Target, an EndoU domain-containing protein from Umezawaea (possibly a single domain of it): MSTFDEIAKVCQEVIGMTADLGARLRTLADLADVAPVLEETVATAVRDHVGLTPSGAPVYPVPPGLTEPFTLPRHPMPDPLHTHIFEGHRRRLRLLGYHHHSGGGIDLLGRTTPDLRQVYEARLEHVLPDGRTAAKVNSSFFPDHWSRHEVAHAIRCAFEGRTPVVRDDGRPTLSQWEGRYRGVLIRGFVTAGQDSRTAAFDDVSTAWPVYAPREVP

Starting design, a 94-residue minibinder: SDEEDEELEREIERYYREIVRIYRSVEFDQDDSLLLQAAEALLDEAREILLFVREVRKKPLPPELRRELMKEAKELIEEVYKGMKDFKEFIDRL

The site has two parts. A helical face of the target presents mostly nonpolar side chains, including Ile7, Cys11, Val14, Leu25 and Leu28, to the binder's second and third helices. Beside it, strands and loops present His84, Arg94, Lys136, Arg167, Arg171 and Phe189 to the binder's first loop and second helix.

All structures and changes in binding described here are computed, and none has been checked by experiment. Each design is made from, and compared with, the best one so far, called the reference. Replacements are always in the binder.

## Design 1

Replacing Leu35 with Lys and Gln37 with Tyr is predicted to be deleterious. In the second helix, Leu35 lies against target Ile7 and Cys11. Lysine gives up that packing and brings a positive charge near target Arg94, while Tyr37 rests on target Arg167 as the glutamine did. The lysine is a plausible cause, though the replacements are not tested separately. The starting design remains the reference.

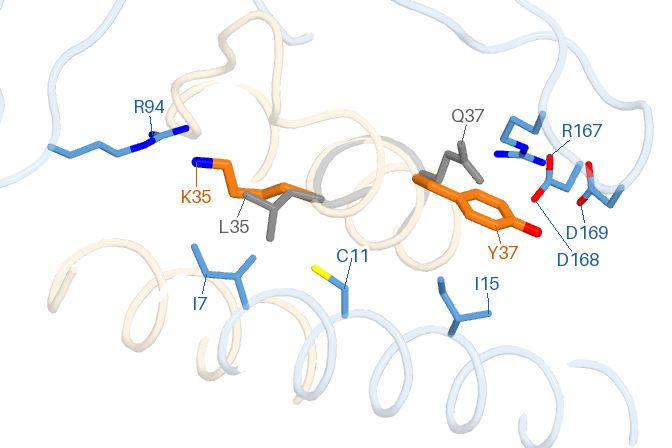
Leu35 to Lys and Gln37 to Tyr near target Ile7, Cys11, Arg94 and Arg167, with old side chains gray, new ones orange and target residues blue. Throughout, dashed lines are the polar contacts of just the one model drawn; only those that persist from model to model count as bonds in the text.

## Design 2

Arg24 to His, together with Glu40 to Asp, is predicted to be neutral. At the end of the first helix, His24 keeps the contact with target Ala192 and Gly193 and adds a hydrogen bond to the Gly193 backbone. In the second helix, the shorter Asp40 still touches target Arg167 but loses the salt bridge to it, along with the contacts to Thr173 and Leu174. Gain and loss may cancel, or both may be small. Neither replacement is kept.

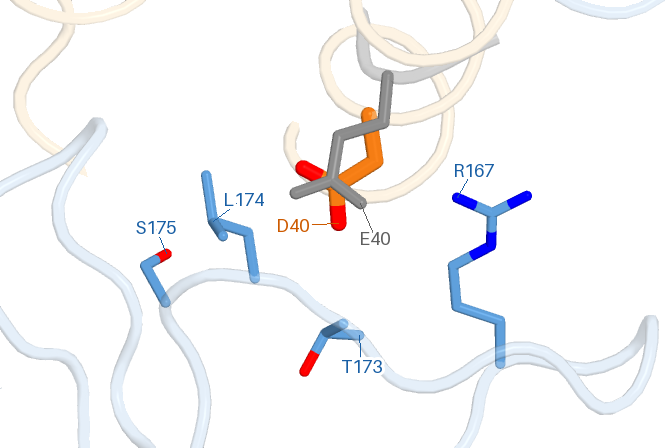
Glu40 to Asp, with target Arg167, Thr173, Leu174 and Ser175.

## Design 3

The pair Gln37 to Trp and Phe52 to Val is also predicted to be neutral. Tryptophan extends the contact at position 37 from target Arg167 to Ile15 and Asp168. Farther along the second helix, Val52 retains target Leu25 and Ala29 and exchanges Leu28 for Leu38. Both positions appear to tolerate a change in size, at least in combination. The reference is unchanged.

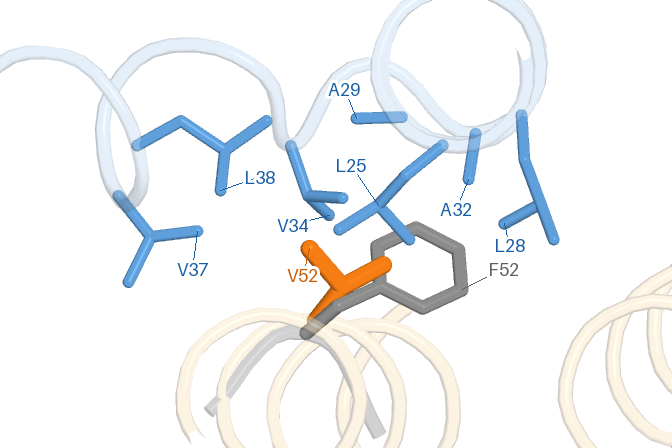
Phe52 to Val among target Leu25, Leu28, Ala29 and Leu38.

## Design 4

Leu36 to Ala is predicted to be beneficial. Near the start of the second helix, leucine packs against target Thr173 and Phe189, whereas alanine touches only Phe189. New hydrogen bonds form from binder Glu40 to target Ser175 and from binder Asp29 to target Thr206. The smaller side chain may let the surrounding polar groups settle into better positions. This design becomes the reference.

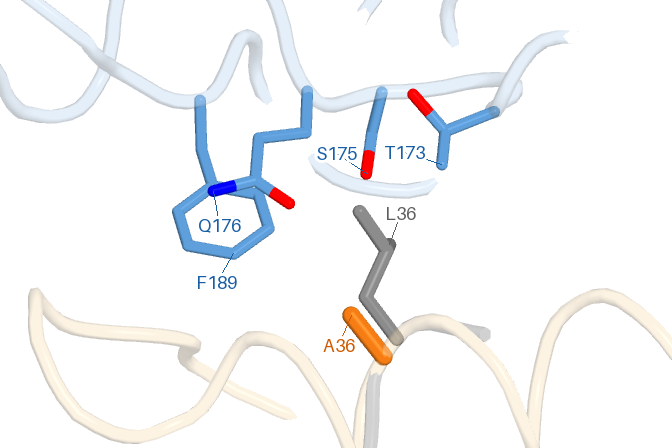
Leu36 to Ala beside target Thr173, Ser175, Gln176 and Phe189.

## Design 5

Combining Phe52 to Ser with Ile91 to Val has a neutral predicted effect. Serine gives up the ring's packing on target Leu25, Leu28 and Ala29, and only grazes Leu25. Position 91, late in the third helix, has marginal contact with target Arg91 either way. A new salt bridge between binder Lys59 and target Asp33 may compensate, or the ring may matter less than its contacts suggest. The pair is not carried forward.

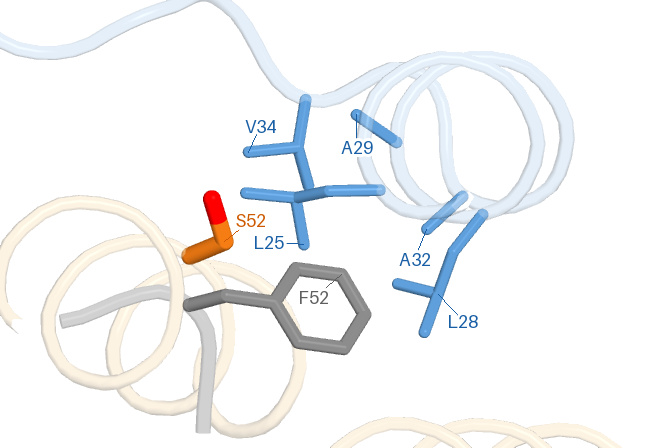
Phe52 to Ser, with target Leu25, Leu28 and Ala29.

## Design 6

Arg24 to Gly with Ser33 to Arg is predicted to be beneficial. Position 24 only skims target Ala192 and Gly193 before and after. At the start of the second helix, Ser33 hydrogen bonds to target Gln176, whereas the longer Arg33 reaches target Asp168 and forms a salt bridge. Binder Gln37 also gains a hydrogen bond to Asp168. These contacts offer an explanation, but the gain cannot be assigned to one replacement. Both enter the reference.

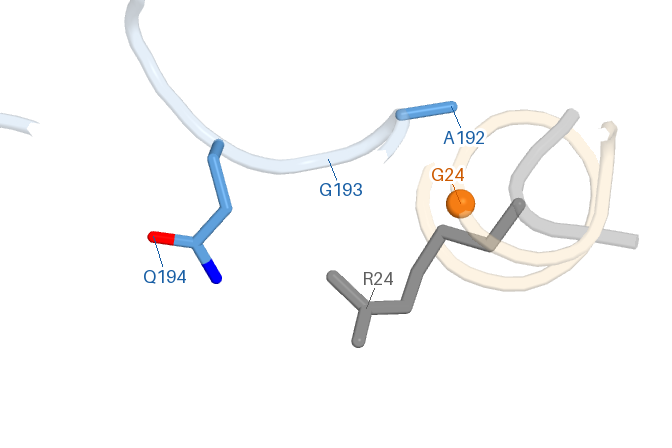
Arg24 to Gly near target Ala192, Gly193 and Gln194.

## Design 7

For Gln37 to Arg, the predicted effect is strongly deleterious. Glutamine packs on target Arg167 and hydrogen bonds to the side chain and backbone of Asp168. Arginine loses these bonds and sets its positive charge beside Arg167. The salt bridges from binder Arg33 to Asp168 and from binder Glu40 to Arg167 also disappear. Since the bulky but uncharged tryptophan was tolerated in design 3, charge is a likelier cause than size. Gln37 stays.

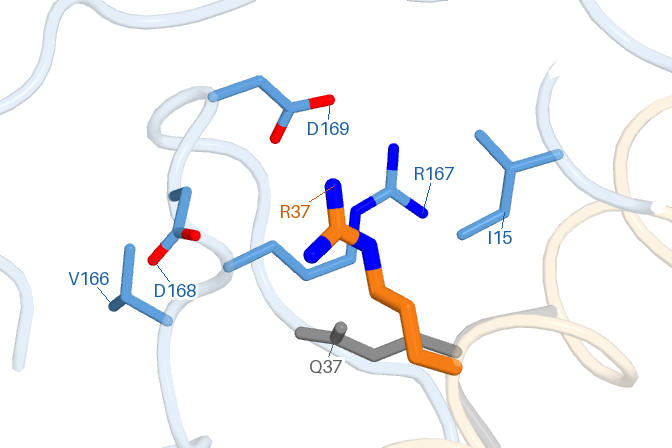
Gln37 to Arg, with target Arg167, Asp168 and Asp169.

## Design 8

Gln30 to Asn and Leu34 to Met are together predicted to be deleterious. In the first loop, Asn30 still packs on target His99 and Trp208, but trades a hydrogen bond to Ser140 for bonds to Lys136 and the Asn138 backbone. Met34 keeps the leucine's contacts with target Ala8 and Cys11 and adds Phe4. Binder Asp29 loses its packing on target Leu96, but the contacts do not clearly explain the result. The reference stands.

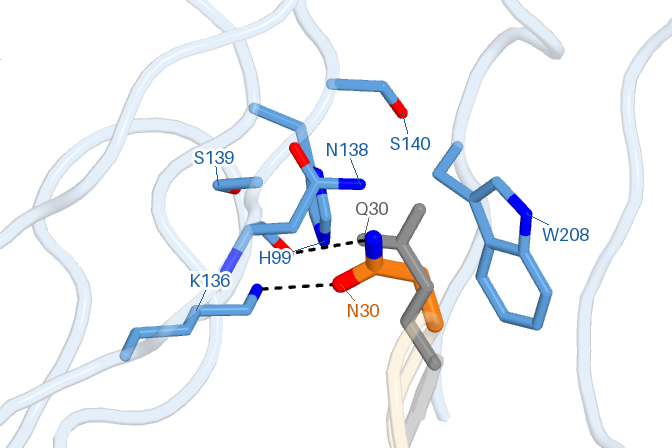
Gln30 to Asn among target His99, Lys136, Asn138, Ser140 and Trp208.

## Design 9

The prediction for Ala38 to Leu with Glu48 to Asp is beneficial. Both lie in the second helix. Ala38 touches target Cys11 and Val14, and leucine extends this contact to Ile15. Asp48 gives up the glutamate's salt bridge to target Arg171 and rests against Val42. Binder Arg33 also loses its salt bridge to target Asp168 and now packs on Trp208, near the like-charged Arg187. Fuller nonpolar packing at position 38 may outweigh these losses, although its contribution is not isolated. The new reference carries both replacements.

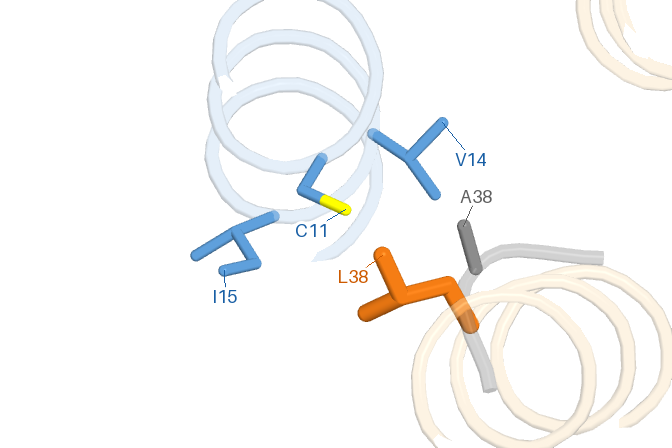
Ala38 to Leu against target Cys11, Val14 and Ile15.

## Design 10

Gln37 to Tyr, this time with Phe90 to Glu, is predicted to be strongly deleterious. Tyrosine leaves target Arg167 and the backbone hydrogen bond to Asp168, and lies against Thr173. In the third helix, Phe90 covers target Glu6, Ile7 and Val10, while glutamate touches only Val10 and brings a charge to a largely nonpolar patch. Either change could account for the result, and neither is kept.

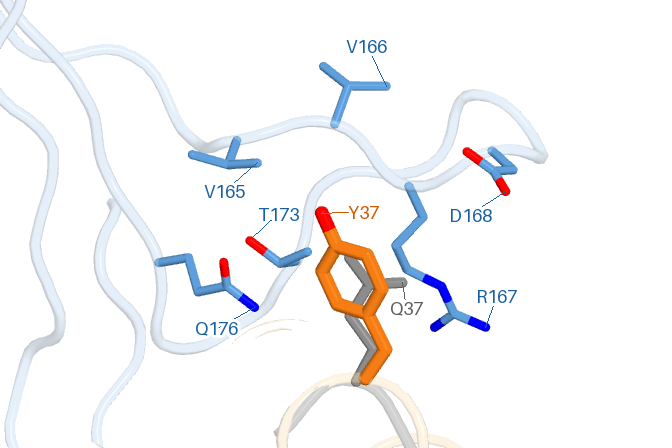
Gln37 to Tyr near target Arg167, Asp168 and Thr173.

## Design 11

Val80 to Ala is predicted to be neutral. This third-helix position makes only glancing contact with target Leu21 with either side chain, which probably explains why shortening it matters little. The reference keeps valine.

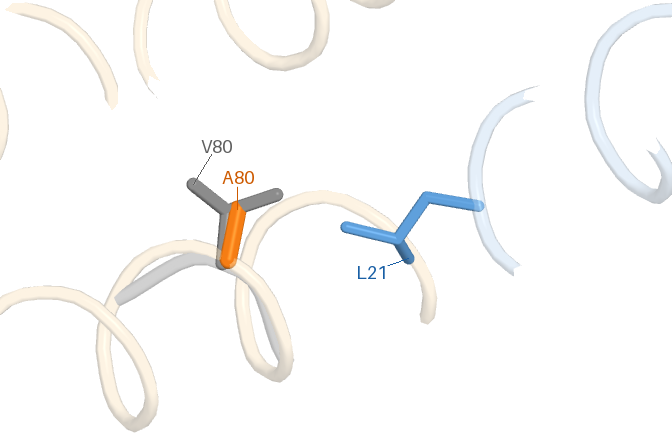
Val80 to Ala beside target Leu21.

## Design 12

A neutral effect is predicted for Glu45 to Gln with Phe52 to Tyr. In the middle of the second helix, Gln45 keeps the contact with target Thr18 and the hydrogen bond to the Gly22 backbone, bonding that needs no charge, but loses Leu21. Tyr52 preserves the phenylalanine's packing and adds a hydrogen bond to the backbone of target Leu28. That bond brings no evident net gain, and the reference is retained.

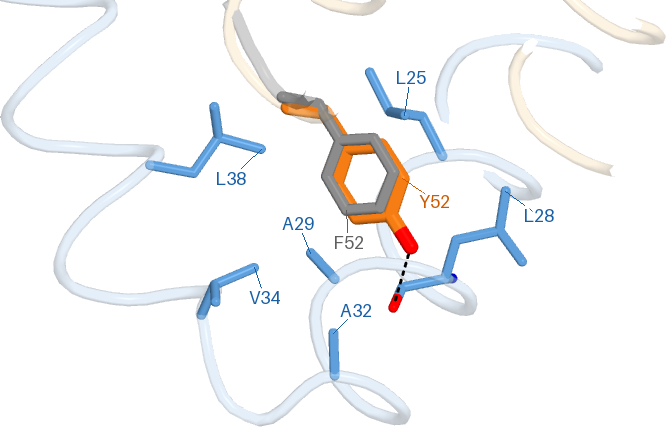
Phe52 to Tyr among target Leu25, Leu28, Ala29, Val34 and Leu38.

## Design 13

Asp44 to Glu is predicted to be deleterious. Both acids form salt bridges from the second helix to target Arg167 and Arg171. With glutamate, however, binder Glu40 loses its own bridge to Arg167, and binder Gln37 loses its hydrogen bond to the target Asp168 backbone. The extra methylene may disturb the fit of this shared polar network. Asp44 is kept.

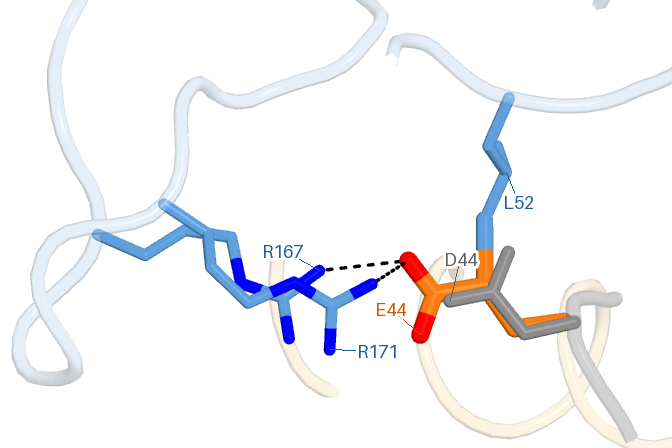
Asp44 to Glu, with target Arg167 and Arg171.

## Design 14

Together, Asp29 to Val and Leu34 to Trp are predicted to be deleterious. From the first loop, Asp29 forms a salt bridge with target Lys136 and hydrogen bonds to His84 and the Gly97 backbone. Valine cannot make these and retains only the packing on Leu96. Neighboring binder Glu27 also loses its links to target His89 and Arg91. Trp34 lies against target Asp168, whereas leucine contacts Cys11. The lost polar bonds are a likely cause, but the tryptophan may contribute. The reference does not change.

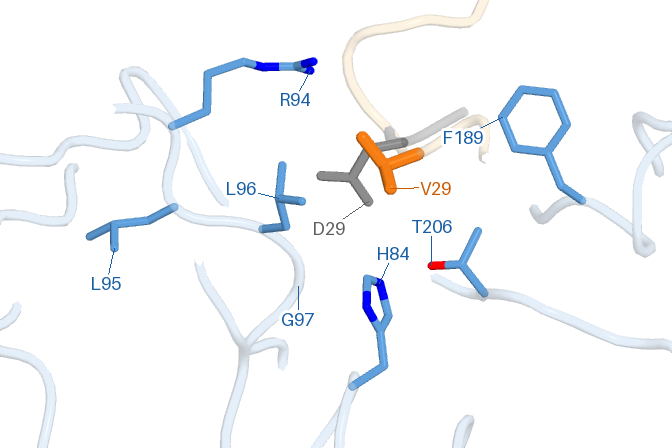
Asp29 to Val near target His84, Leu96 and Gly97.

## Design 15

Leu38 to Asp is predicted to be strongly deleterious. Leucine packs on target Cys11, Val14 and Ile15, while aspartate reaches only Cys11, and binder Leu34 loses its contact with that cysteine. Since even the small alanine served here earlier, the cost probably reflects a carboxylate placed against a nonpolar surface as well as lost packing. Leu38 is retained.

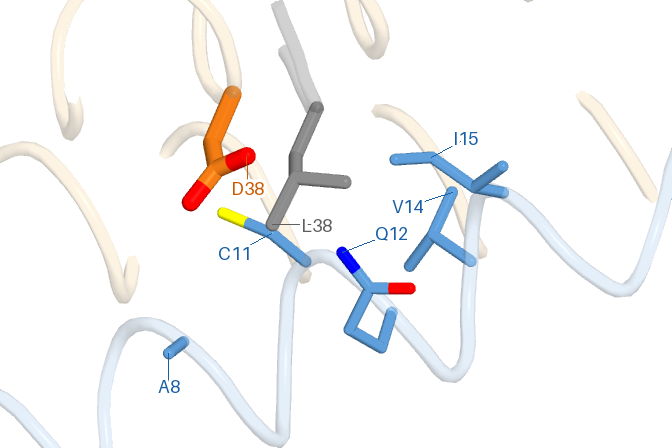
Leu38 to Asp against target Cys11, Val14 and Ile15.

## Final design and what the predictions favor

The best is design 9, which carries Arg24 to Gly, Ser33 to Arg, Leu36 to Ala, Ala38 to Leu and Glu48 to Asp. It is predicted to be a large improvement on the start, and its interface is modelled with confidence.

Final sequence: SDEEDEELEREIERYYREIVRIYGSVEFDQDDRLLAQLAEALLDEARDILLFVREVRKKPLPPELRRELMKEAKELIEEVYKGMKDFKEFIDRL

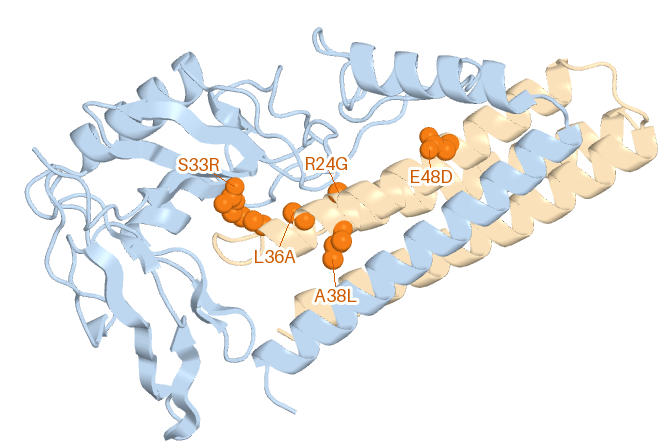
The final complex, with the target pale blue, the binder pale orange and side chains that differ from the start shown as orange spheres.

On the target's helical face, the predictions favor nonpolar side chains over Ile7, Val10, Cys11, Val14 and Ile15. The clearest case is binder position 38, where leucine suits and aspartate does not. Paired replacements also support keeping Leu34, Leu35 and Phe90.

Around target Arg167, Asp168 and Arg171, the predictions favor the short acid of binder Asp44 and the uncharged amide of Gln37. Nearby, against target Phe189, the small Ala36 is preferred to leucine. In the binder's first loop, Asp29 and Gln30 supply polar partners for target His84, Lys136 and Ser140, and appear worth preserving. Gly24, Arg33 and Asp48 belong to beneficial pairs, but their individual value is unknown. Binder positions 52 and 80 appear permissive, as do the conservative changes tried at 40, 45 and 91.

The changes to avoid, according to these predictions, are charges on the nonpolar patch around target Ile7 and Cys11, a positive side chain beside target Arg167, and a longer acid at binder position 44.